Side-chain substitutions in an antibody Fv against an ABC transporter substrate-binding protein

The starting design is an antibody Fv modelled against a bacterial ABC transporter substrate-binding protein, with loops from both chains lying across a target helix and its neighbouring loops.

Target sequence: MPLDVVSFKQISRILELTDSLGLNREWVEIPLSPESPGLVRKLANGKLEIIVDADQPFDDWLGSLPKHIQLAQET

Starting design: VH: QVQLQQSGPELEKPGASVKISCKASGYTSTNEMMNWVKQSHGKSLEWIGLILPEKGRTSYNQKFRGKATLTVDKSSSTAYMDLLSLTSEDSAVYFCARINVVNWEDLYWGSGTPVTVSS VL: DIELTQSPAIMSASPGEKVTMTCSASSSDYFIHWYQQKSGTSPKRWIYDDDKLASGVPGRFSGSGSGNSYSLTISSVEAEDDATYYCQQLDIGSGTFGSGTKVEIK

Structure prediction before any mutation:
């Protein structure tokens, strides 16, 4: 059951998580099109791009997101 | 500063078509979308549909399928709405609204494009 | 299809009164947003994601929601609150508006 499009409630849950990690929302970008697999990376403009994984249940993916953010920021 | 610039008023005859433009200023990102809204004189707001500029994906209110077509020209940051087969029921003000789903403070409405259909 | 039932259609209030309007949704899967519109102008963002005030909105405004029922409350109305307020369920597949609540300040 791959995710076709990220909902606004799912974006809100991602943003609650990034807020809890001290990330400023103006420096976060969340594409509405998920990918297989998802990806977290630092863009050239300094924003953190969070691409939702289409193949995982959203709650499972979200639980792993802090580690992916940490890894992207260490690079 | 003006964030959205809509095309000017239209006066048309029944059966004609019209193309309304909405030019966005500034940066457009992958988490933004352009919404289109109809408001007949003295009436409530009606959602027509939306377009995701990055990939051109559209979603329509079923009432407006076949009536409205949404497109975007990414190089000019301009969204378009075509209204087909106009009738007097299409007389309204049409708004575009740009929404950034990550930062709701970046929600902007255009000033509206009046369309009048008269026989 | 998503339906929004907004009530009342019209209400009158005197300055200082508490005003509450409601928006009943056929689905709770989507956020409710509220807009203020004064005659002859574009709507303005007012309350988003059920209960968050947009920047510049006076603190006398509040939003709430539980299940399929949502409300906008003005704790103590002022003359400048004379406007029509619309609720909207907005997501990628839906953008339905309520029919509006016109607030007239005596």
């Amino acid at each position: 059951m791959p995710l076709d499009v990220v909902s606004f409630k799912q974006i809100s849950r991602i943003l609650e998580l990034t807020d809890s990690l001290g990330l400023n929302r103006e420096w976060v970008e969340i594409p509405l099109s998920p990918e297989s697999p998802g990806l977290v990376r630092k863009l050239a403009n300094g924003k953190l791009e969070i691409i939702v994984d289409a193949d995982q249940p959203f709650d499972d993916w979200l639980g792993s997101l802090p580690k992916h953010i940490q890894l992207a920021q260490e690079t | 500063q003006v964030q959205l610039q809509q095309s000017g008023p239209e006066l048309e005859k029944p059966g004609a078509s019209v193309k309304i433009s909405c030019k966005a200023s500034g940066y457009t990102s992958t988490n933004e979308m352009m919404n289109w809204v109809k408001q007949s004189h003295g009436k409530s707001l009606e959602w027509i549909g939306l377009i995701l500029p990055e990939k051109g994906r559209t979603s329509y209110n079923q009432k407006f399928r076949g009536k409205a077509t949404l497109t975007v020209d990414k190089s000019s940051s301009t969204a378009y709405m075509d209204l087909l087969s106009l009738t007097s029921e299409d007389s309204a003000v049409y708004f575009c609204a740009r929404i950034n789903v990550v930062n709701w403070e970046d929600l902007y409405w255009g000033s509206g494009t009046p369309v009048t259909v008269s026989s | 299809d998503i339906e929004l039932t907004q009530s009342p259609a019209i209400m009158s209030a005197s300055p200082g009164e508490k005003v509450t309007m409601t928006c009943s949704a056929s689905s709770s899967d989507y956020f409710i947003h509220w807009y203020q519109q004064k005659s002859g102008t574009s709507p303005k963002r007012w309350i988003y994601d059920d209960d968050k005030l947009a920047s510049g909105v006076p603190g006398r405004f509040s939003g709430s929601g539980s299940g399929n029922s949502y409300s906008l409350t003005i704790s103590s109305v002022e003359a400048e609150d004379d406007a029509t307020y619309y609720c909207q369920q907005l997501d990628i597949g839906s953008g339905t508006f309520g029919s509006g609540t016109k607030v007239e300040i005596k």

Residues are numbered sequentially along each chain. The target's F8 is surrounded by heavy-chain M33 and V101 and light-chain F31, L90, D91 and I92. Nearby, heavy-chain V102 lies against the target's L15 and I30, and heavy-chain R57 forms a salt bridge with its D4. All structures and effects on binding are computational predictions, not measurements. Each mutant is made from, and compared with, the best design so far, called the baseline.

(1) Heavy-chain R57N replaces the partner of target D4, and light-chain D91S replaces a residue that contacts target S7 and F8 and hydrogen-bonds to the F8 backbone. With these substitutions, the binder is predicted to bind far less tightly. No reliable pose emerges, so the cause is unclear, although both substitutions remove a charge and shorten a side chain.

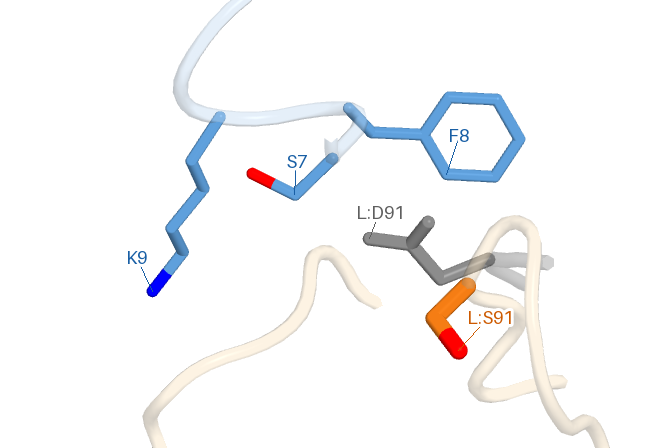
Light-chain D91S beside target S7, F8 and K9, with the old side chain gray, the new one orange and the target's residues blue. These views use one predicted model apiece and draw its polar contacts as dashes; the text goes by what most predictions agree on, which may be fewer bonds.

(2) Heavy-chain N31H and light-chain L90F alter residues resting on target E29 and F8, respectively. Predicted binding is looser than the baseline's. The complex cannot be modelled with confidence, and crowding by either new ring is only a possibility.

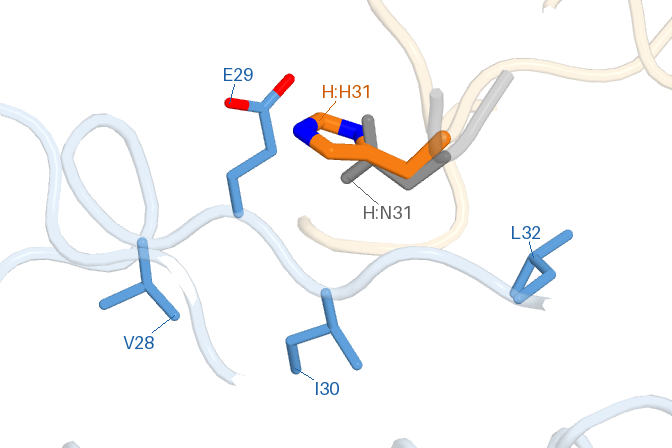
Heavy-chain N31H with target V28, E29, I30 and L32.

(3) Heavy-chain V102T changes the contact with target L15 and I30. It comes with light-chain D29E, which only grazes target K9 as an aspartate, and D91P, at the hydrogen bond to target F8. The mutant greatly underperforms the baseline in the prediction, and its placement is uncertain. Proline cannot hydrogen-bond as aspartate does, and threonine brings a hydroxyl to a nonpolar patch, so either may contribute.

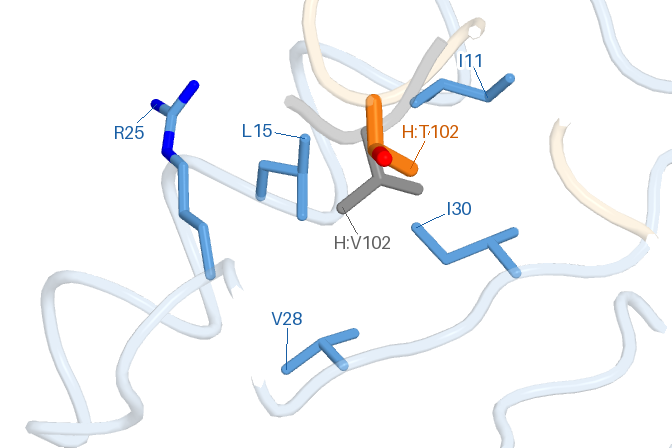
Heavy-chain V102T with target I11, L15, R25, V28 and I30.

(4) Light-chain G93R adds a side chain where glycine makes no lasting contact with the target. With it, the modelled binder appears to bind more tightly, and this mutant becomes the baseline. The arginine forms a salt bridge with target D4, and this pairing of opposite charges probably explains the gain.

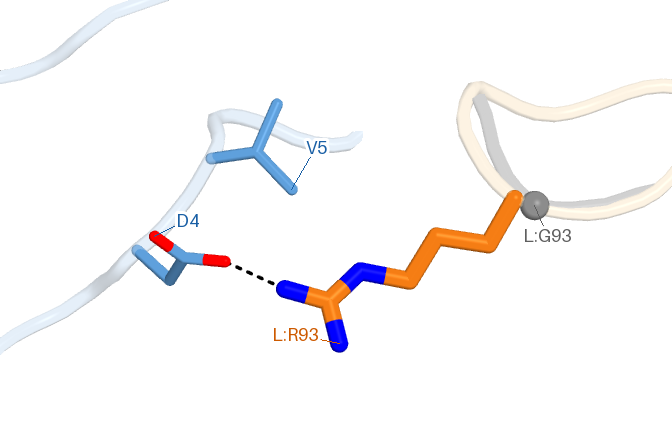
Light-chain G93R with target D4 and V5.

(5) Heavy-chain T28I changes a residue at the fringe of target E29 and K47, while light-chain F31L replaces a ring lying across target F8, K9 and S12. The binder is likely looser than the baseline, by computation. The isoleucine finds no stable contact and the leucine reaches only K9. Reduced coverage of the helix is a plausible cause, though the substitutions are not separated.

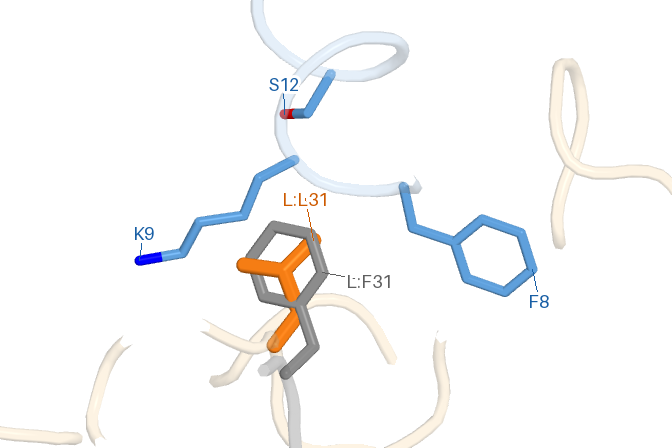
Light-chain F31L with target F8, K9 and S12.

(6) Heavy-chain T30F replaces a residue that hydrogen-bonds to target E29 and touches P31. Light-chain L90V and D91E both alter contacts with target F8. The mutant is predicted to fall far short of the baseline. Without a dependable pose, the loss of the threonine hydroxyl cannot be distinguished from disturbance around F8.

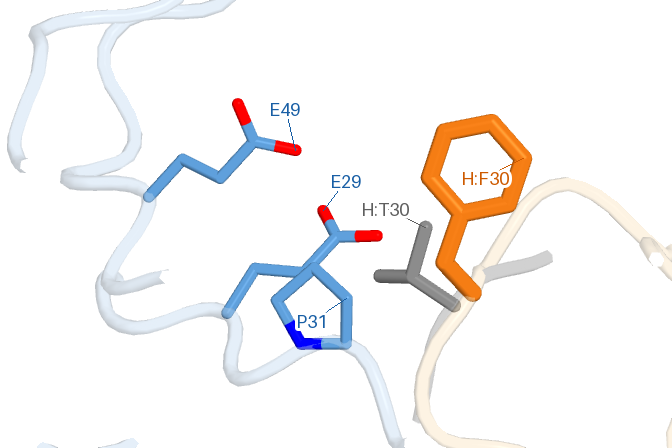
Heavy-chain T30F with target E29, P31 and E49.

(7) Light-chain I92L moves the branch point of a side chain that contacts target V5 in the baseline. With it, the binder is expected to bind less tightly. The leucine touches target V5, F8 and L32, and light-chain R93 gains V5, but light-chain D91 no longer rests on F8. That loss may matter, but the contacts do not clearly explain the result.

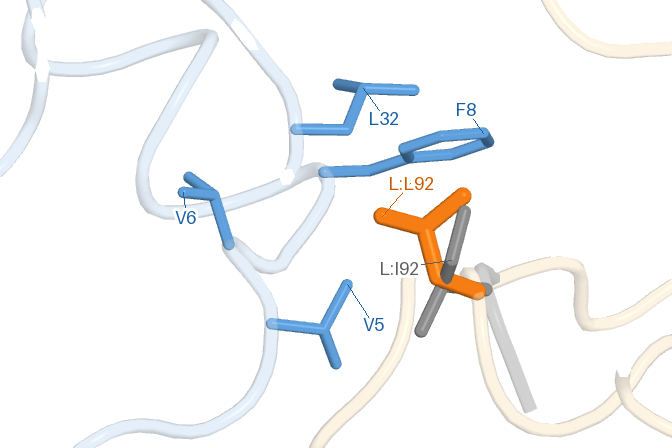
Light-chain I92L with target V5, V6, F8 and L32.

(8) Heavy-chain V101L enlarges a residue touching target F8, and light-chain I92L again alters the contact with target V5. Computed binding is far looser than the baseline's, with no trustworthy pose. The drop exceeds that for I92L alone, suggesting that leucine fits poorly at heavy-chain 101, at least in this pairing.

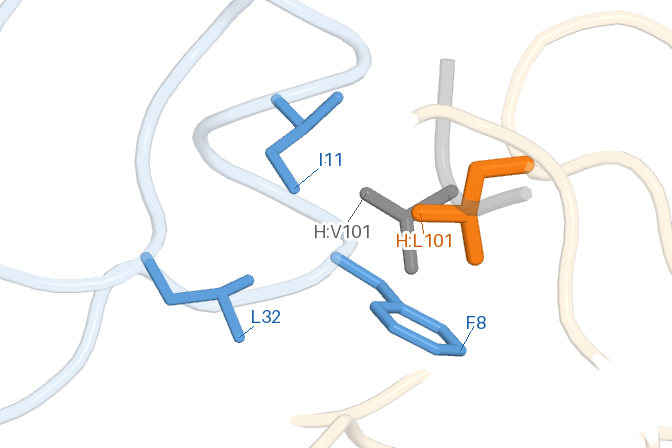
Heavy-chain V101L with target F8, I11 and L32.

(9) Heavy-chain L52V shortens a contact with target L32. Light-chain F31I replaces the ring on target F8, K9 and S12, and D91I replaces the hydrogen-bonding partner of the F8 backbone. The mutant is predicted to underperform the baseline by a wide margin. Its pose is unresolved, but like every earlier mutant at light-chain 91 it fares badly, which hints that the aspartate matters.

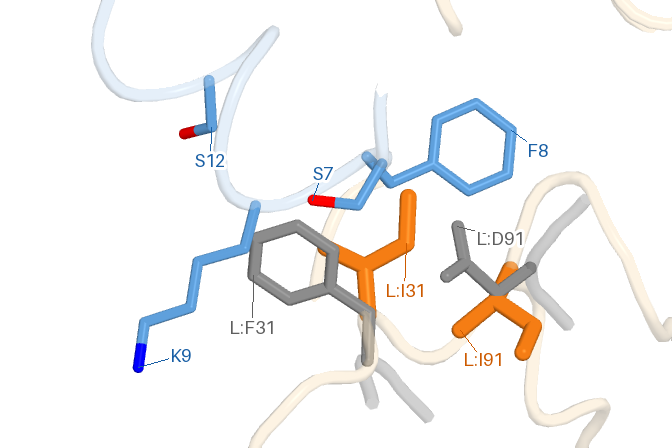
Light-chain F31I and D91I with target S7, F8, K9 and S12.

(10) Heavy-chain K55S shortens a residue that skims target S33, and R57S replaces one that pairs with target D4 and touches V5. With both, the model suggests less tight binding. Heavy-chain S55 still skims S33, whereas S57 has no consistent contact. Serine is probably too short to reach the target from position 57.

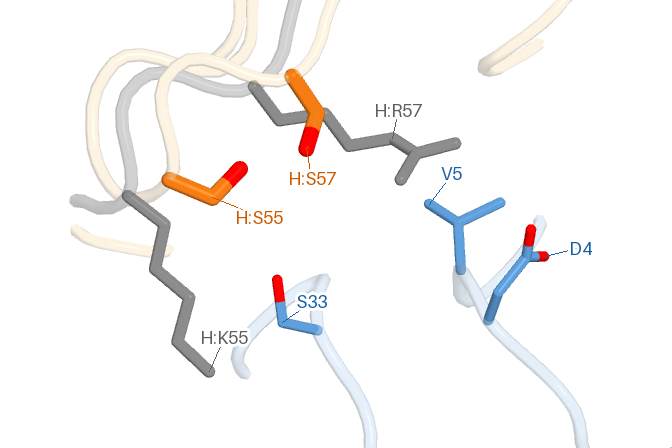
Heavy-chain R57S and K55S with target D4, V5 and S33.

(11) Three heavy-chain substitutions are combined: R57Y at the contact with target D4 and V5, V101I at F8, and V102Y at L15, R25 and I30. Predicted binding is far tighter, and all three enter the baseline. Heavy-chain Y57 lies on target L32, and I101 keeps F8. Heavy-chain Y102 covers target I11, L15 and I30 and hydrogen-bonds to the I30 backbone, while its own backbone bonds to R25. Heavy-chain K55 gains a salt bridge with target E29 and contact with L32, although heavy-chain N31 and L52 and light-chain L90 lose contacts. Fuller coverage of nonpolar surface may explain the gain, which cannot yet be assigned to one substitution.

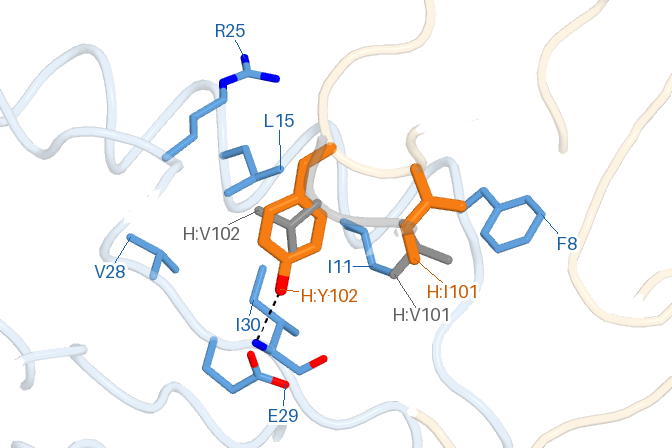
Heavy-chain V102Y and V101I with target F8, I11, L15, R25, E29 and I30.

(12) Heavy-chain Y102A removes the ring from target I11, L15 and I30. The mutant greatly underperforms the baseline in the prediction. Alanine keeps only its backbone hydrogen bond to target R25, and a new bond from heavy-chain K55 to the target I30 backbone does not compensate. This single substitution implicates the tyrosine side chain as a major contributor.

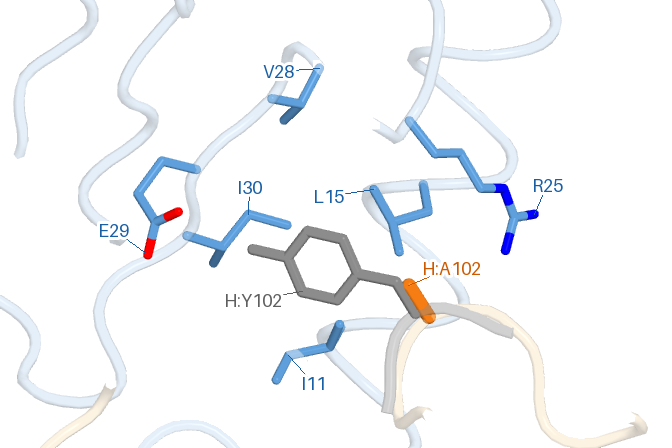
Heavy-chain Y102A with target I11, L15, R25 and I30.

(13) Heavy-chain Y102W enlarges the same ring, and light-chain F31I replaces the residue now resting on target K9 and S12. With these, the binder is expected to bind less tightly. Tryptophan still covers target I11, L15 and I30 but bonds to the backbone of R25 instead of I30. Light-chain I31 trades target S12 for F8, and light-chain D91 loses its packing on F8. New polar contacts elsewhere with target K9 and S12 apparently fail to offset these changes.

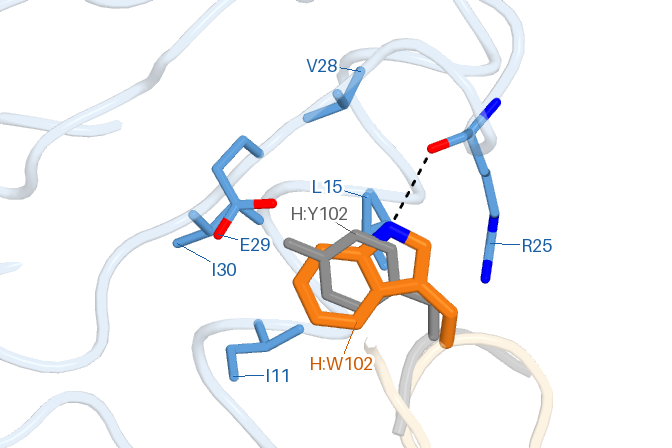
Heavy-chain Y102W with target I11, L15, R25 and I30.

(14) Heavy-chain Y102V restores the original valine in place of the ring on target I11, L15 and I30. Light-chain Y30D and F31M alter contacts with target S7 and with K9 and S12, respectively. The computed result is a far looser binder. Of the nonpolar patch, valine reaches only L15, a probable part of the loss. Light-chain D30 hardly reaches target K9, M31 touches F8 and K9, and S28 and D91 lose contacts. Light-chain D49 gains bonds to target K9 and S12 but approaches the like-charged E16.

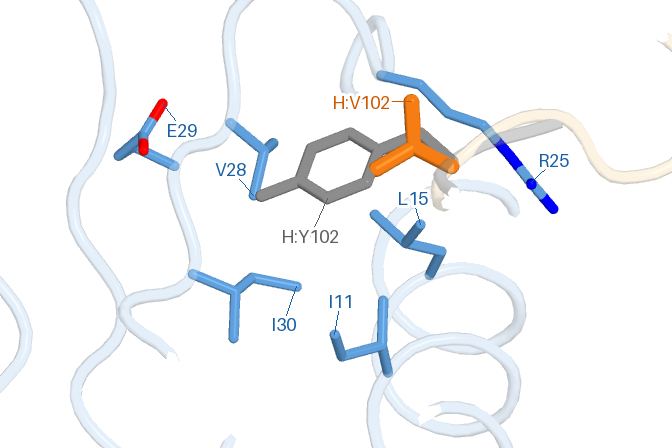
Heavy-chain Y102V with target I11, L15, R25 and I30.

(15) Heavy-chain W104R replaces a ring on target F8, together with light-chain I92L, where isoleucine now touches target V5 and F8. The mutant is predicted to outbind the baseline, and both substitutions are kept. Arginine retains F8 and adds a hydrogen bond to target S12, while leucine extends to L32. Heavy-chain Y102 gains a bond to the target V28 backbone, and light-chain F31 regains F8. Since I92L alone was unfavourable in an earlier baseline, either the arginine supplies the gain or the leucine suits its changed surroundings.

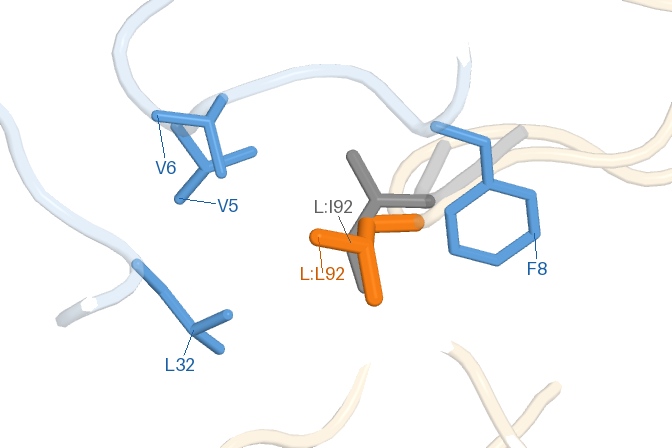
Light-chain I92L with target V5, V6, F8 and L32.

(16) Heavy-chain Y102L replaces the ring on target I11, L15 and I30, and light-chain R93F replaces the residue engaging target D4 and V5. With both, the modelled binder appears to bind far less tightly. Leucine keeps only L15 and the backbone bond to target R25, and phenylalanine merely brushes target P2. Nonpolar character alone seems insufficient at these positions.

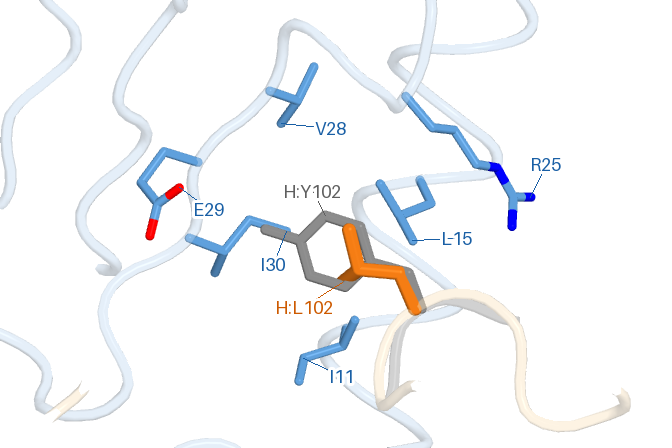
Heavy-chain Y102L with target I11, L15, R25, V28 and I30.

(17) Heavy-chain Y57G removes the side chain on target V5 and L32. Heavy-chain Y102F removes the hydroxyl near the target V28 and I30 backbones, and R104V replaces the residue contacting target F8 and S12. Binding is predicted to be far looser. Glycine loses touch with the target, and light-chain Y30 leaves target S7. Phenylalanine and valine keep their packing but lose the side-chain hydrogen bonds, so lost bonds and lost surface may both contribute.

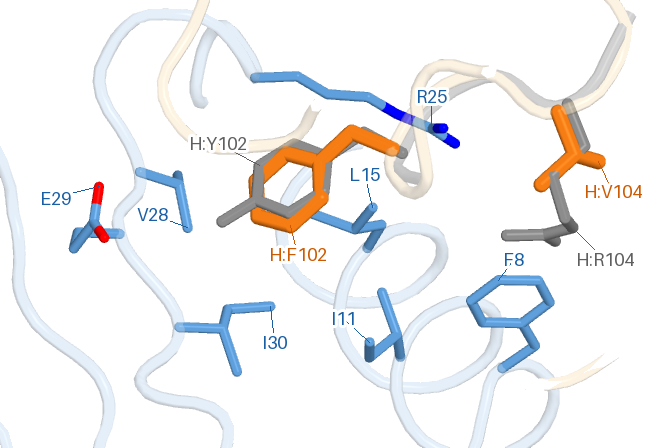
Heavy-chain Y102F and R104V with target F8, I11, L15, V28 and I30.

(18) Light-chain L92K replaces the contact with target V5, F8 and L32, and R93K changes the residue paired with target D4. The mutant is computed to perform far below the baseline. Light-chain K92 keeps those contacts and bonds to the target V6 backbone, but brings a charge into nonpolar surroundings. Light-chain K93 touches target V5 without bridging to D4, and heavy-chain Y102 loses its bond to target V28. A partly buried charge and the missing salt bridge are both plausible causes.

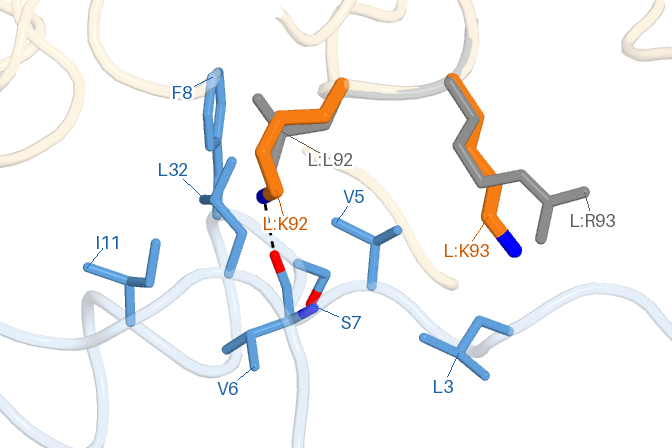
Light-chain L92K and R93K with target V5, V6, F8 and L32.

The best design is mutant 15, which carries heavy-chain R57Y, V101I, V102Y and W104R and light-chain I92L and G93R. Its interface is modelled with confidence, and it is predicted to bind far more tightly than the starting design.

Final design: VH: QVQLQQSGPELEKPGASVKISCKASGYTSTNEMMNWVKQSHGKSLEWIGLILPEKGYTSYNQKFRGKATLTVDKSSSTAYMDLLSLTSEDSAVYFCARINIYNREDLYWGSGTPVTVSS VL: DIELTQSPAIMSASPGEKVTMTCSASSSDYFIHWYQQKSGTSPKRWIYDDDKLASGVPGRFSGSGSGNSYSLTISSVEAEDDATYYCQQLDLRSGTFGSGTKVEIK

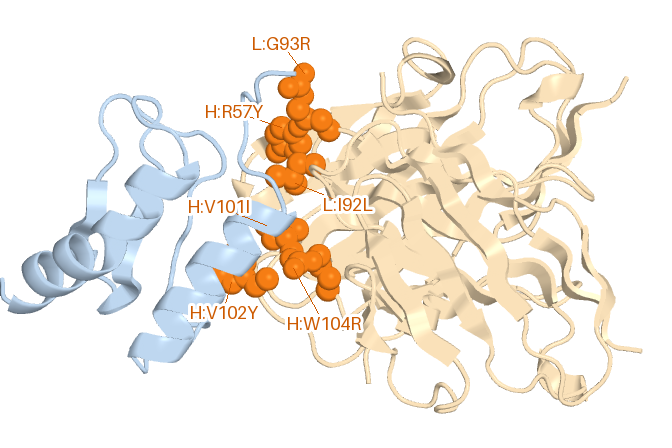
The final complex, with the target pale blue, the binder pale orange and the side chains that differ from the start shown as orange spheres.

The predictions favour a binder that encloses the target's F8 while covering the nonpolar surface beside it. The clearest preferences are tyrosine at heavy-chain 102, whose ring spans target I11, L15 and I30 and whose hydroxyl can bond to the backbone, and arginine at light-chain 93, opposite target D4. Evidence from combined substitutions supports aspartate at light-chain 91 for the target F8 backbone and phenylalanine at light-chain 31 along the helix. It also supports, in the heavy chain, a β-branched nonpolar residue at 101, arginine at 104 for target F8 and S12, and tyrosine at 57 for target V5 and L32. The predictions argue against small or aliphatic residues at heavy-chain 102, very short ones at heavy-chain 57, lysines at light-chain 92 and 93, and disturbing light-chain D91.